Biochemist: The target is the heme-degrading monooxygenase IsdI from Exiguobacterium: MWIVMNKLDVEKGKVEAVKSRFETTKGIESMDGFIRMQVLTDTSDETKDQVVIMTTWRDAASFENWRDSGAYKHAHKKRDDGTSDVKPIVLGNTVSQYEVAIEHGASTNHV

The starting binder is a nanobody: EVQLVESGGGLVQPGGSLTLSCAASGSTYPFFIMAWYRQAPGKKRELVAGIAFYEFASYMDSVKGRFTISRDNAKNSVYLQMNSLRAEDTAVYYCTAQEPNTPRRPGRLYWGQGTLVTVSS

Predicted structure:
Amino acid sequence: MWIVMNKLDVEKGKVEAVKSRFETTKGIESMDGFIRMQVLTDTSDETKDQVVIMTTWRDAASFENWRDSGAYKHAHKKRDDGTSDVKPIVLGNTVSQYEVAIEHGASTNHV
Amino acid sequence: EVQLVESGGGLVQPGGSLTLSCAASGSTYPFFIMAWYRQAPGKKRELVAGIAFYEFASYMDSVKGRFTISRDNAKNSVYLQMNSLRAEDTAVYYCTAQEPNTPRRPGRLYWGQGTLVTVSS
Repeated sequence: MWIVMNKLDVEKGKVEAVKSRFETTKGIESMDGFIRMQVLTDTSDETKDQVVIMTTWRDAASFENWRDSGAYKHAHKKRDDGTSDVKPIVLGNTVSQYEVAIEHGASTNHV
Repeated sequence: EVQLVESGGGLVQPGGSLTLSCAASGSTYPFFIMAWYRQAPGKKRELVAGIAFYEFASYMDSVKGRFTISRDNAKNSVYLQMNSLRAEDTAVYYCTAQEPNTPRRPGRLYWGQGTLVTVSS
């Protein structure tokens, strides 16, 4: 099992604008070997916000096939019109990849 | 080695359209933040439009509604559709690509050689 984290450095106060773009998937959910996507947010730093796009895959090759496929191009892209000045909302990104070595799941029903 | 190759510049009349293209070679991982900058003679270089891998786009105010940035992640390419061109859009246009950082090192910033756009009647 393979995890990819794309950590986006976001202009302070812009996390909702970035996060909302992931409320609709763009075909990743039908890719072979895709397991889940989780969009994580961190607003604790005083100078910037962070959004982490964490994807989980059966193996590294499944992720690489998606990354290289372009399968989500053109899929009903929402235009970004409303505003904006020149400053990009995403200031940079860091990509980290991990093999899942050990996993523990919940075994108890909590209903 | 990553290289950026711009194309699509040229001479066009006011109100005309051009599409700029930029292809990144030497990279196999399309998580770059890609952008177009421009520089007119005697002016500072300015950011025109930028687009992240997940297609977050931003634009300078003077081009909003006239220019559209897009990318093809499978081809490592970025495009700038320029409509309703004006004389003040005359500049050399540069493609850029910013590598993602990794935990061990900062990402690199790459610049293309530039393509000239002239808007003149």

Where does it sit?

Structural biologist: Its CDR1 loop meets target Phe63 and Arg67, CDR2 reaches target Asn6, Val18 and Phe22, and CDR3 runs along the target's Asn93 to Val95 strand. Numbering is sequential along each chain. All structures and binding effects here are computed estimates awaiting experimental confirmation.

Biochemist: How does binding shift with binder tyrosine 29 to phenylalanine and phenylalanine 31 to valine?

Structural biologist: Sharply downward, in the prediction. Tyr29 originally rests against target Arg67, and Phe31 against target Phe63 and Val95. The variant cannot be placed reliably, but valine may be too short for that hydrophobic patch.

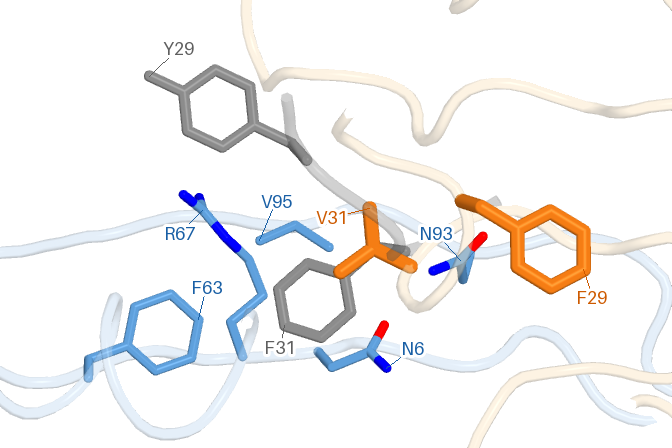
Tyrosine 29 to phenylalanine and phenylalanine 31 to valine near target Phe63, Arg67 and Val95, with old side chains gray, new ones orange and target residues blue. In every panel, a dashed line is a polar contact in that particular model; a bond that most other predictions lack is treated as absent in the text.

Biochemist: Would phenylalanine 53 to leucine with asparagine 101 to serine make a stronger or weaker binder?

Structural biologist: Much weaker, as modelled. Phe53 contacts target Trp66, while Asn101 pairs its backbone with target Asn93 and Val95. No dependable arrangement emerges to show which replacement hurts.

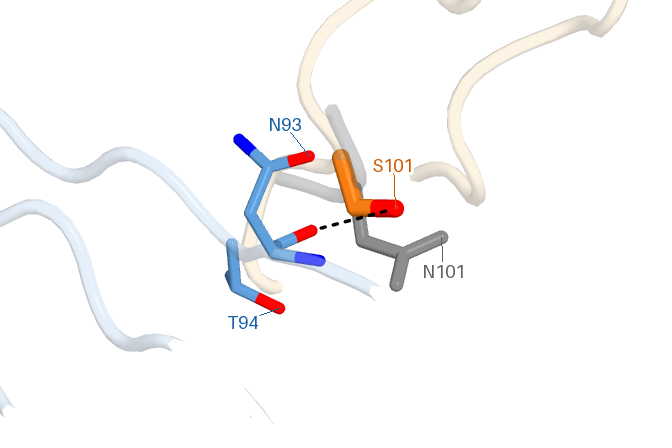
Asparagine 101 to serine beside target Asn93 and Thr94.

Biochemist: Could serine 58 to asparagine and tyrosine 59 to tryptophan tighten the hold?

Structural biologist: No, a looser hold is predicted. Both original residues only graze the target loop around Val86, and the variant's placement is uncertain, so the contacts don't explain it.

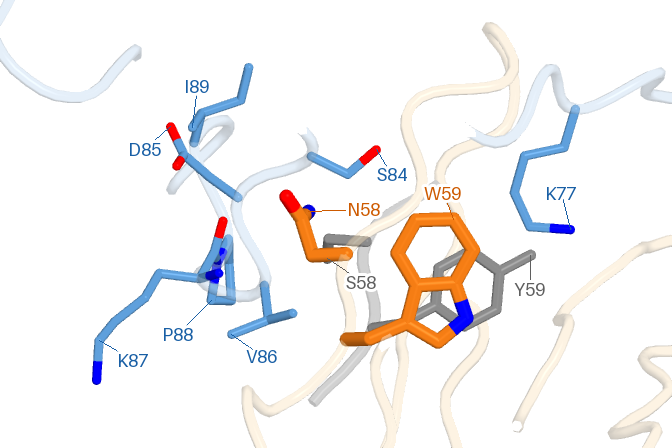
Serine 58 to asparagine and tyrosine 59 to tryptophan along target Ser84 to Ile89.

Biochemist: How's binding affected by tyrosine 29 to asparagine and alanine 57 to serine?

Structural biologist: Very negatively, by the computation, which yields no trustworthy structure. Ala57 has no consistent partner, so losing the ring against target Arg67 seems the likelier cause.

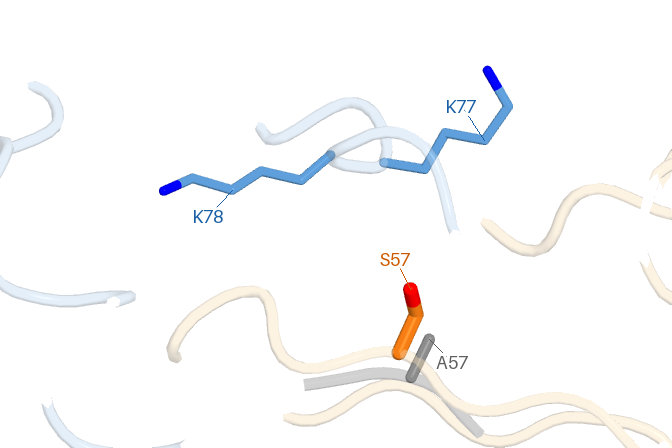
Alanine 57 to serine with target Lys77 and Lys78.

Biochemist: Describe how proline 30 to histidine with phenylalanine 53 to tyrosine compares with the start.

Structural biologist: It is predicted to bind more tightly, and both replacements carry forward. Pro30 touches target Arg67, whereas His30 also reaches Trp66 and Tyr72, aromatic neighbors that may suit its flat ring. Binder residue 53 moves from target Trp66 to Phe22. Elsewhere, binder Tyr54 gains target Tyr72, and binder Pro103 gains target Ser96.

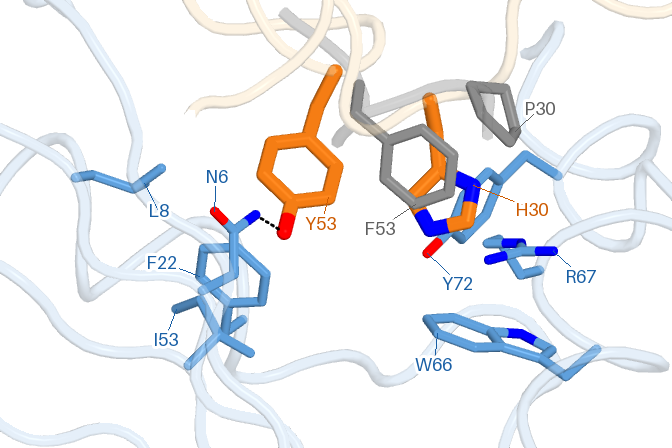
Proline 30 to histidine and phenylalanine 53 to tyrosine among target Phe22, Trp66, Arg67 and Tyr72.

Biochemist: Would glutamate 55 to aspartate and asparagine 101 to tyrosine disrupt binding?

Structural biologist: Yes, severe disruption is expected, with no settled pose. Glu55 only brushes target Arg21 in the best design so far, but Asn101 hydrogen-bonds to the target strand, where a bulky ring might prevent close approach.

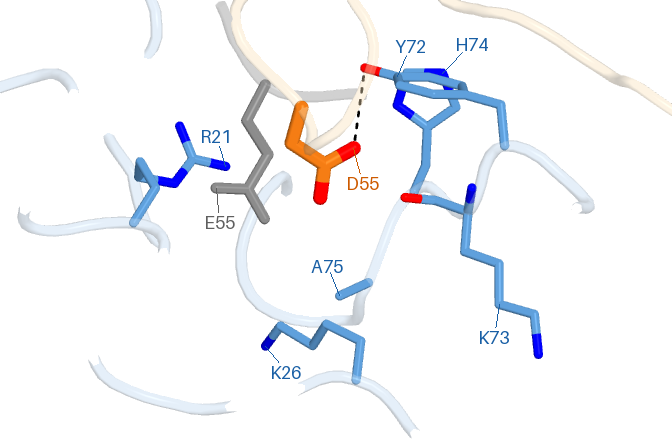
Glutamate 55 to aspartate with target Arg21 and Lys26.

Biochemist: Does binding shift with isoleucine 33 to arginine and alanine 57 to proline?

Structural biologist: It shifts downward in the model. Ile33 lies against target Gly92 and Asn93, whereas the long, charged arginine merely skims Pro88. Binder residue 57 stays peripheral. The nanobody repositions, and its Phe56 loses target Val18 and Phe22, a plausible cost in hydrophobic packing.

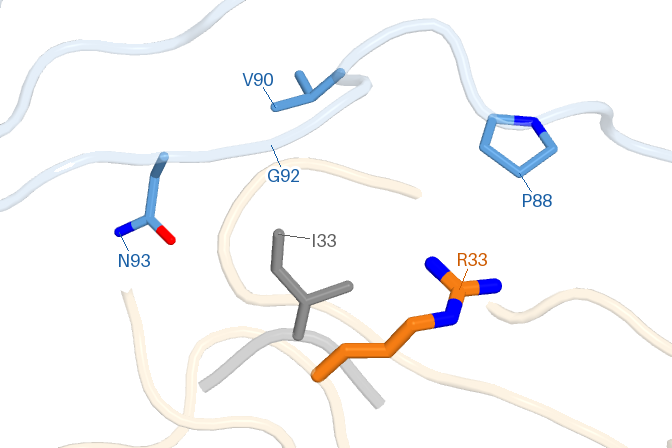
Isoleucine 33 to arginine near target Pro88, Gly92 and Asn93.

Biochemist: Stronger or weaker with tyrosine 29 to arginine and proline 103 to glutamate?

Structural biologist: Far weaker, by prediction. Tyr29 leans on target Arg67 and Pro103 on target Ser96. The new contacts are unresolved, though placing arginine beside arginine could cause repulsion.

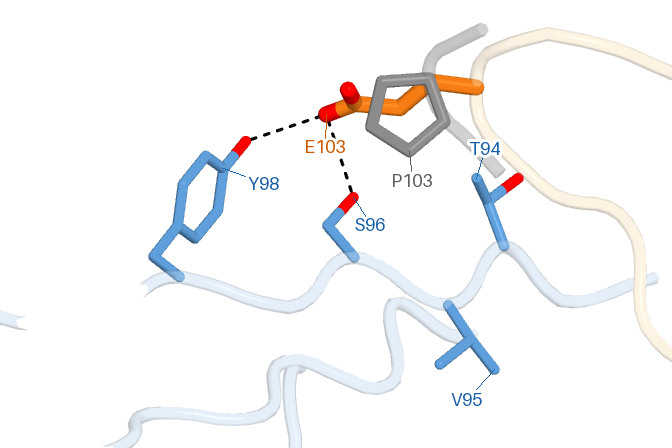
Proline 103 to glutamate near target Ser96 and Tyr98.

Biochemist: Could serine 58 to threonine and asparagine 101 to valine give a tighter hold?

Structural biologist: No, the computed hold is much looser, without a reliable fit. Ser58 sits against target Ile89. Valine lacks the polar amide of Asn101, which may help beside the backbone of target Asn93.

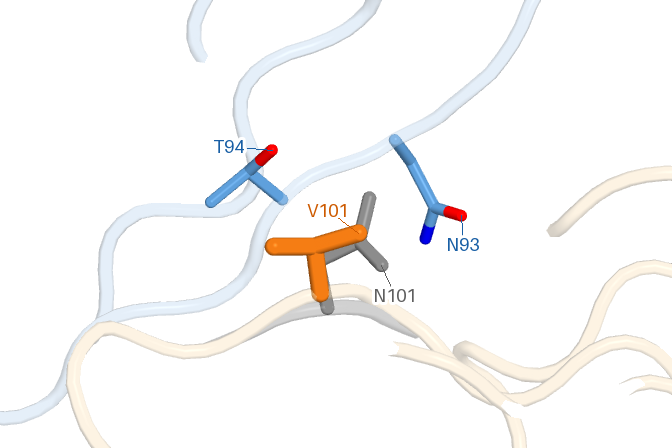
Asparagine 101 to valine beside target Asn93 and Thr94.

Biochemist: How do histidine 30 to alanine and glutamate 55 to glycine affect binding?

Structural biologist: Very negatively, as modelled. The pose is uncertain, but alanine probably cannot span target Trp66, Arg67 and Tyr72 as histidine does, and glycine may make CDR2 floppier.

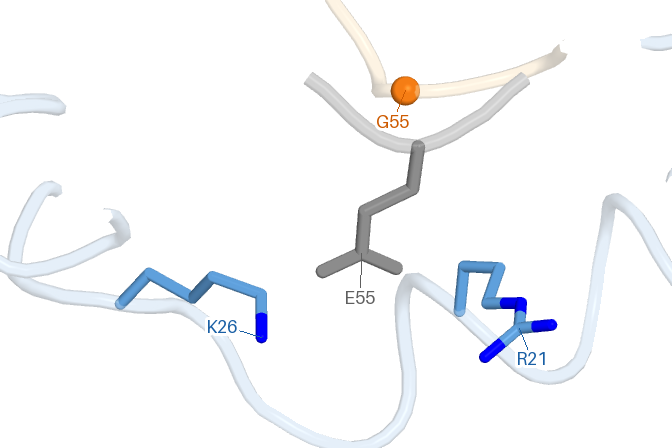
Glutamate 55 to glycine, overlaid on the earlier pose, with target Arg21 and Lys26.

Biochemist: How does phenylalanine 31 to leucine with proline 103 to tryptophan compare with the best design so far?

Structural biologist: Predicted binding is far weaker, with no clear placement. Phe31 nestles among target Asn6, Phe63, Trp66 and Val95, so shape may matter beyond hydrophobicity. Tryptophan could also crowd target Ser96.

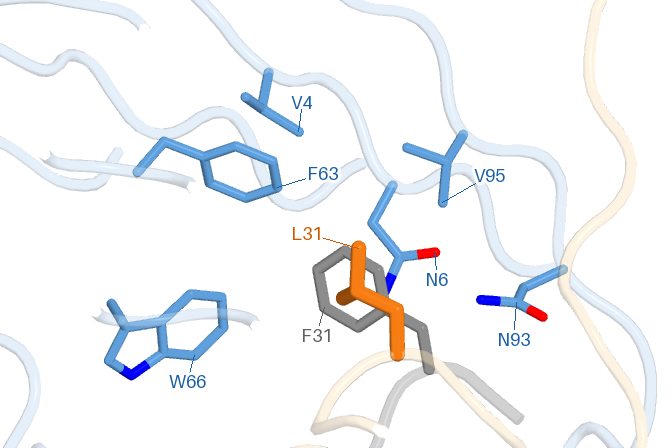
Phenylalanine 31 to leucine among target Asn6, Phe63, Trp66 and Val95.

Biochemist: Would tyrosine 29 to glutamate and asparagine 101 to tyrosine disturb binding?

Structural biologist: Yes, badly, in the prediction. Glutamate could in principle pair with target Arg67, but no convincing complex forms. Losing the Tyr29 ring, adding bulk beside the target strand, or both could be responsible.

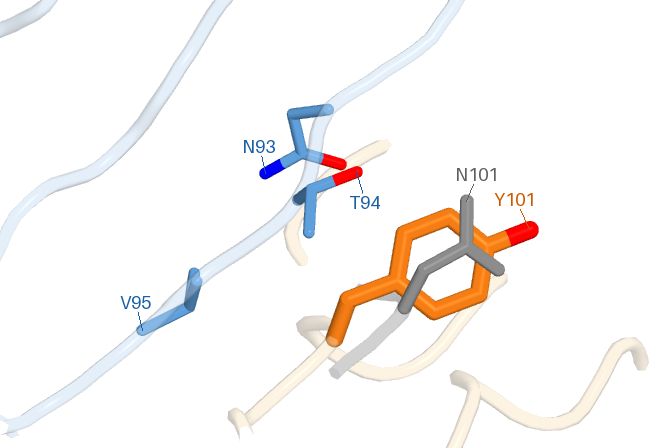
Asparagine 101 to tyrosine, overlaid on the earlier pose, beside target Asn93 to Val95.

Biochemist: Which way does binding move with tyrosine 54 to arginine and serine 58 to glycine?

Structural biologist: Steeply downward, as computed. Tyr54 meets target Tyr72, and Ser58 meets target Ile89. Trading a ring for a charge and removing a side chain could cost both contacts, though the new geometry is undetermined.

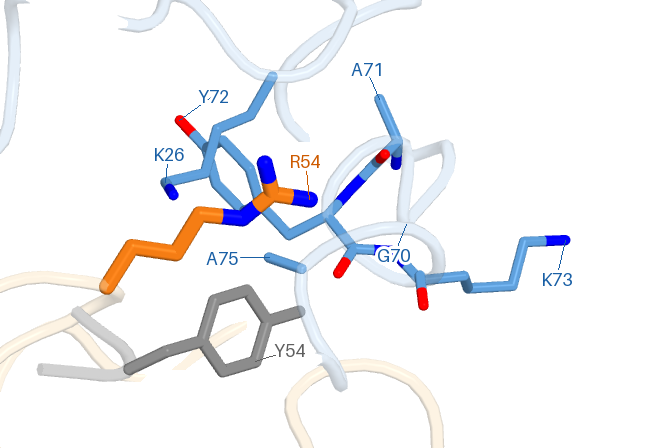
Tyrosine 54 to arginine, overlaid on the earlier pose, near target Lys26, Tyr72 and Lys73.

Biochemist: Would you call threonine 28 to asparagine with tyrosine 53 to phenylalanine stronger or weaker?

Structural biologist: Stronger in the model, and both are kept. Thr28 has no steady partner, whereas Asn28 hydrogen-bonds to target Asp68 and the Arg67 backbone, as suits an amide. Binder residue 53 gives up target Phe22, while binder Tyr29 and Phe31 lose target Arg67 and Trp66, respectively. The new bonds may outweigh these losses, but this round isolates neither replacement.

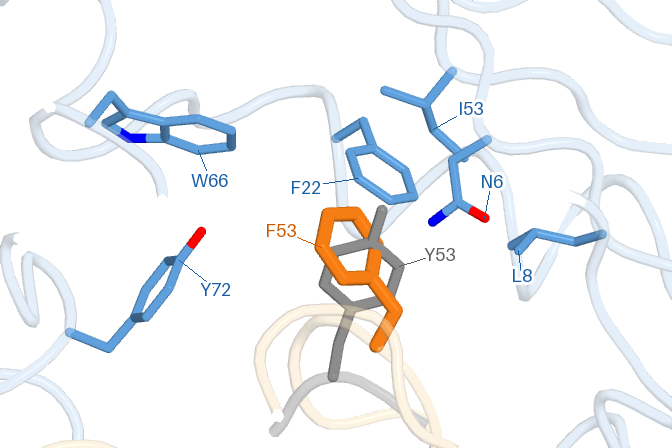
Tyrosine 53 to phenylalanine near target Asn6, Phe22 and Tyr72.

Biochemist: Could phenylalanine 53 to threonine and serine 58 to tyrosine firm up the hold?

Structural biologist: Yes, a tighter hold is predicted, and both carry forward. Tyr58 exchanges serine's contact with target Ile89 for Lys87 and Pro88, whose aliphatic surfaces can support a ring. Thr53, like Phe53, makes little contact, but its smaller size may let binder Tyr54 settle, since that residue now hydrogen-bonds to target Asn6 and touches Leu8.

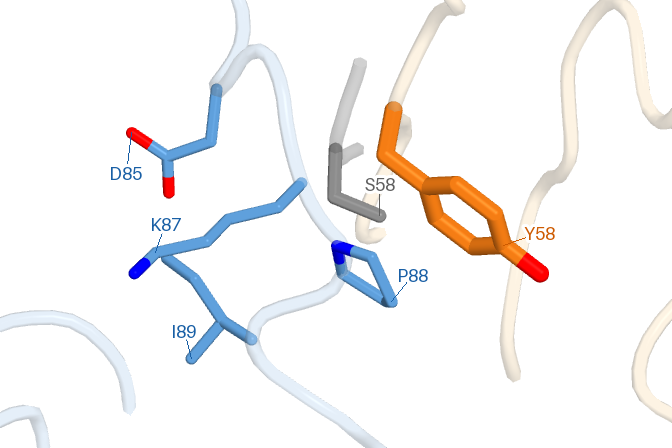
Serine 58 to tyrosine beside target Lys87, Pro88 and Ile89.

Biochemist: How's binding affected by tyrosine 58 to valine and asparagine 101 to leucine?

Structural biologist: Very negatively, by prediction, leaving no credible pose. Valine probably cannot cover target Lys87 and Pro88 as tyrosine does, and leucine may unsettle the backbone pairing with target Asn93 and Val95.

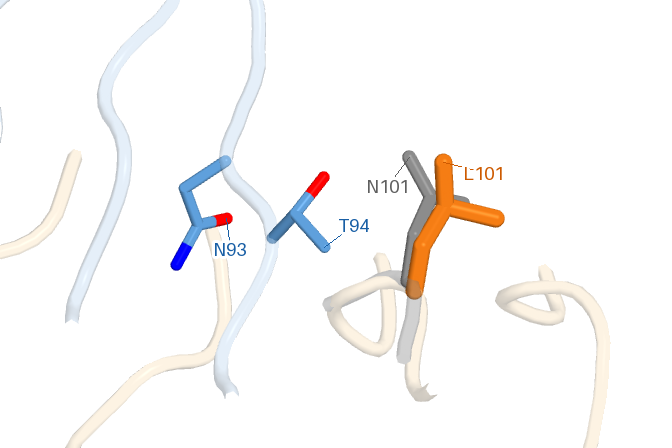
Asparagine 101 to leucine beside target Asn93 and Thr94.

Biochemist: Compare histidine 30 to glutamine plus proline 103 to tyrosine with the best design so far.

Structural biologist: It is expected to bind more weakly. Gln30 keeps target Trp66 and swaps packing against Arg67 for a hydrogen bond to its backbone, while Tyr103 retains target Ser96. The cost may lie farther away, where binder Tyr58 loses target Lys87 and binder Lys64 loses its bond to target Ser84.

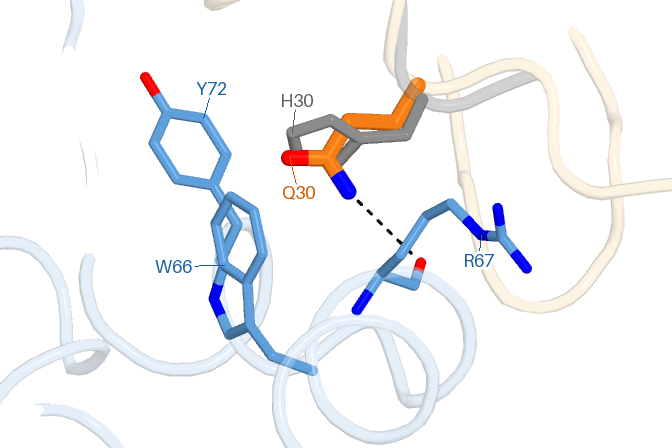
Histidine 30 to glutamine near target Trp66, Arg67 and Tyr72.

Biochemist: Would phenylalanine 56 to tyrosine and asparagine 101 to serine disrupt binding?

Structural biologist: Yes, modelled binding declines. Tyr56 keeps phenylalanine's contacts, adding target Lys87 and a hydrogen bond to the Pro88 backbone, and Ser101 preserves the strand pairing. However, binder Tyr54 loses its bond to target Asn6 and its contact with Leu8, which may outweigh the gains.

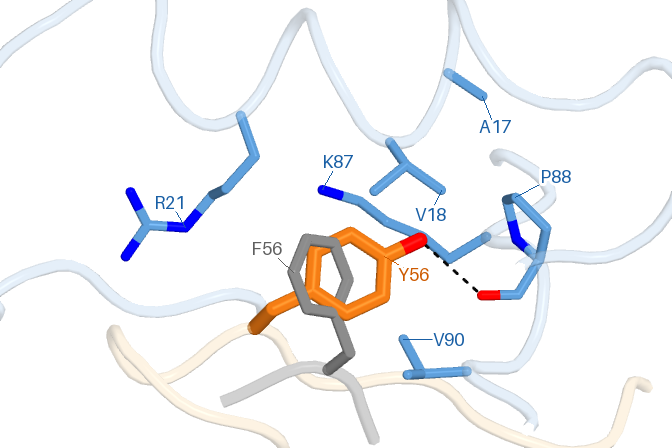
Phenylalanine 56 to tyrosine among target Val18, Arg21, Pro88 and Val90.

Biochemist: Which design comes out best overall?

Structural biologist: The one carrying Asn28, His30, Thr53 and Tyr58: EVQLVESGGGLVQPGGSLTLSCAASGSNYHFFIMAWYRQAPGKKRELVAGIATYEFAYYMDSVKGRFTISRDNAKNSVYLQMNSLRAEDTAVYYCTAQEPNTPRRPGRLYWGQGTLVTVSS

It is predicted to bind far better than the start, with moderate confidence in its interface.

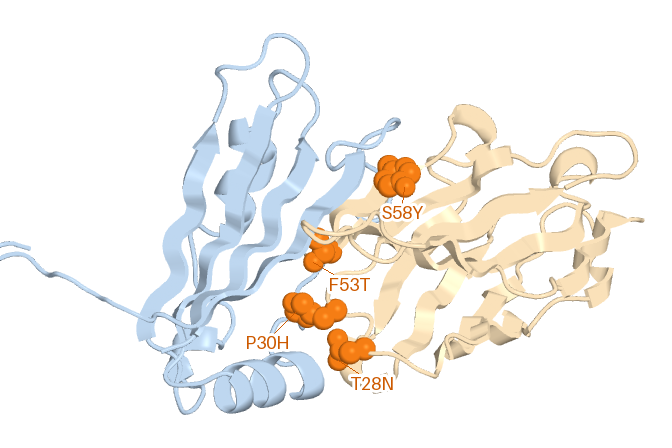
The final complex, with the target pale blue, the binder pale orange and side chains that differ from the start as orange spheres.

Biochemist: What does this target want from a binder?

Structural biologist: The predictions favor aromatic side chains on its nonpolar surfaces: Phe31 against target Phe63 and Val95, Tyr54 against target Leu8 and Phe22 with a bond to Asn6, Phe56 against target Val18 and Val90, and Tyr58 over target Lys87 and Pro88. Around target Trp66 to Asp68, they favor an amide at binder position 28 and histidine at 30. Position 53 can be small, and a compact polar residue at 101 preserves backbone pairing with the target strand.

They disfavor bulky or hydrophobic residues at 101, smaller ones at 31, arginine at 33 or 54, and replacing Tyr29 or Pro103. Because the replacements all come in pairs, each of these single-position preferences remains an inference.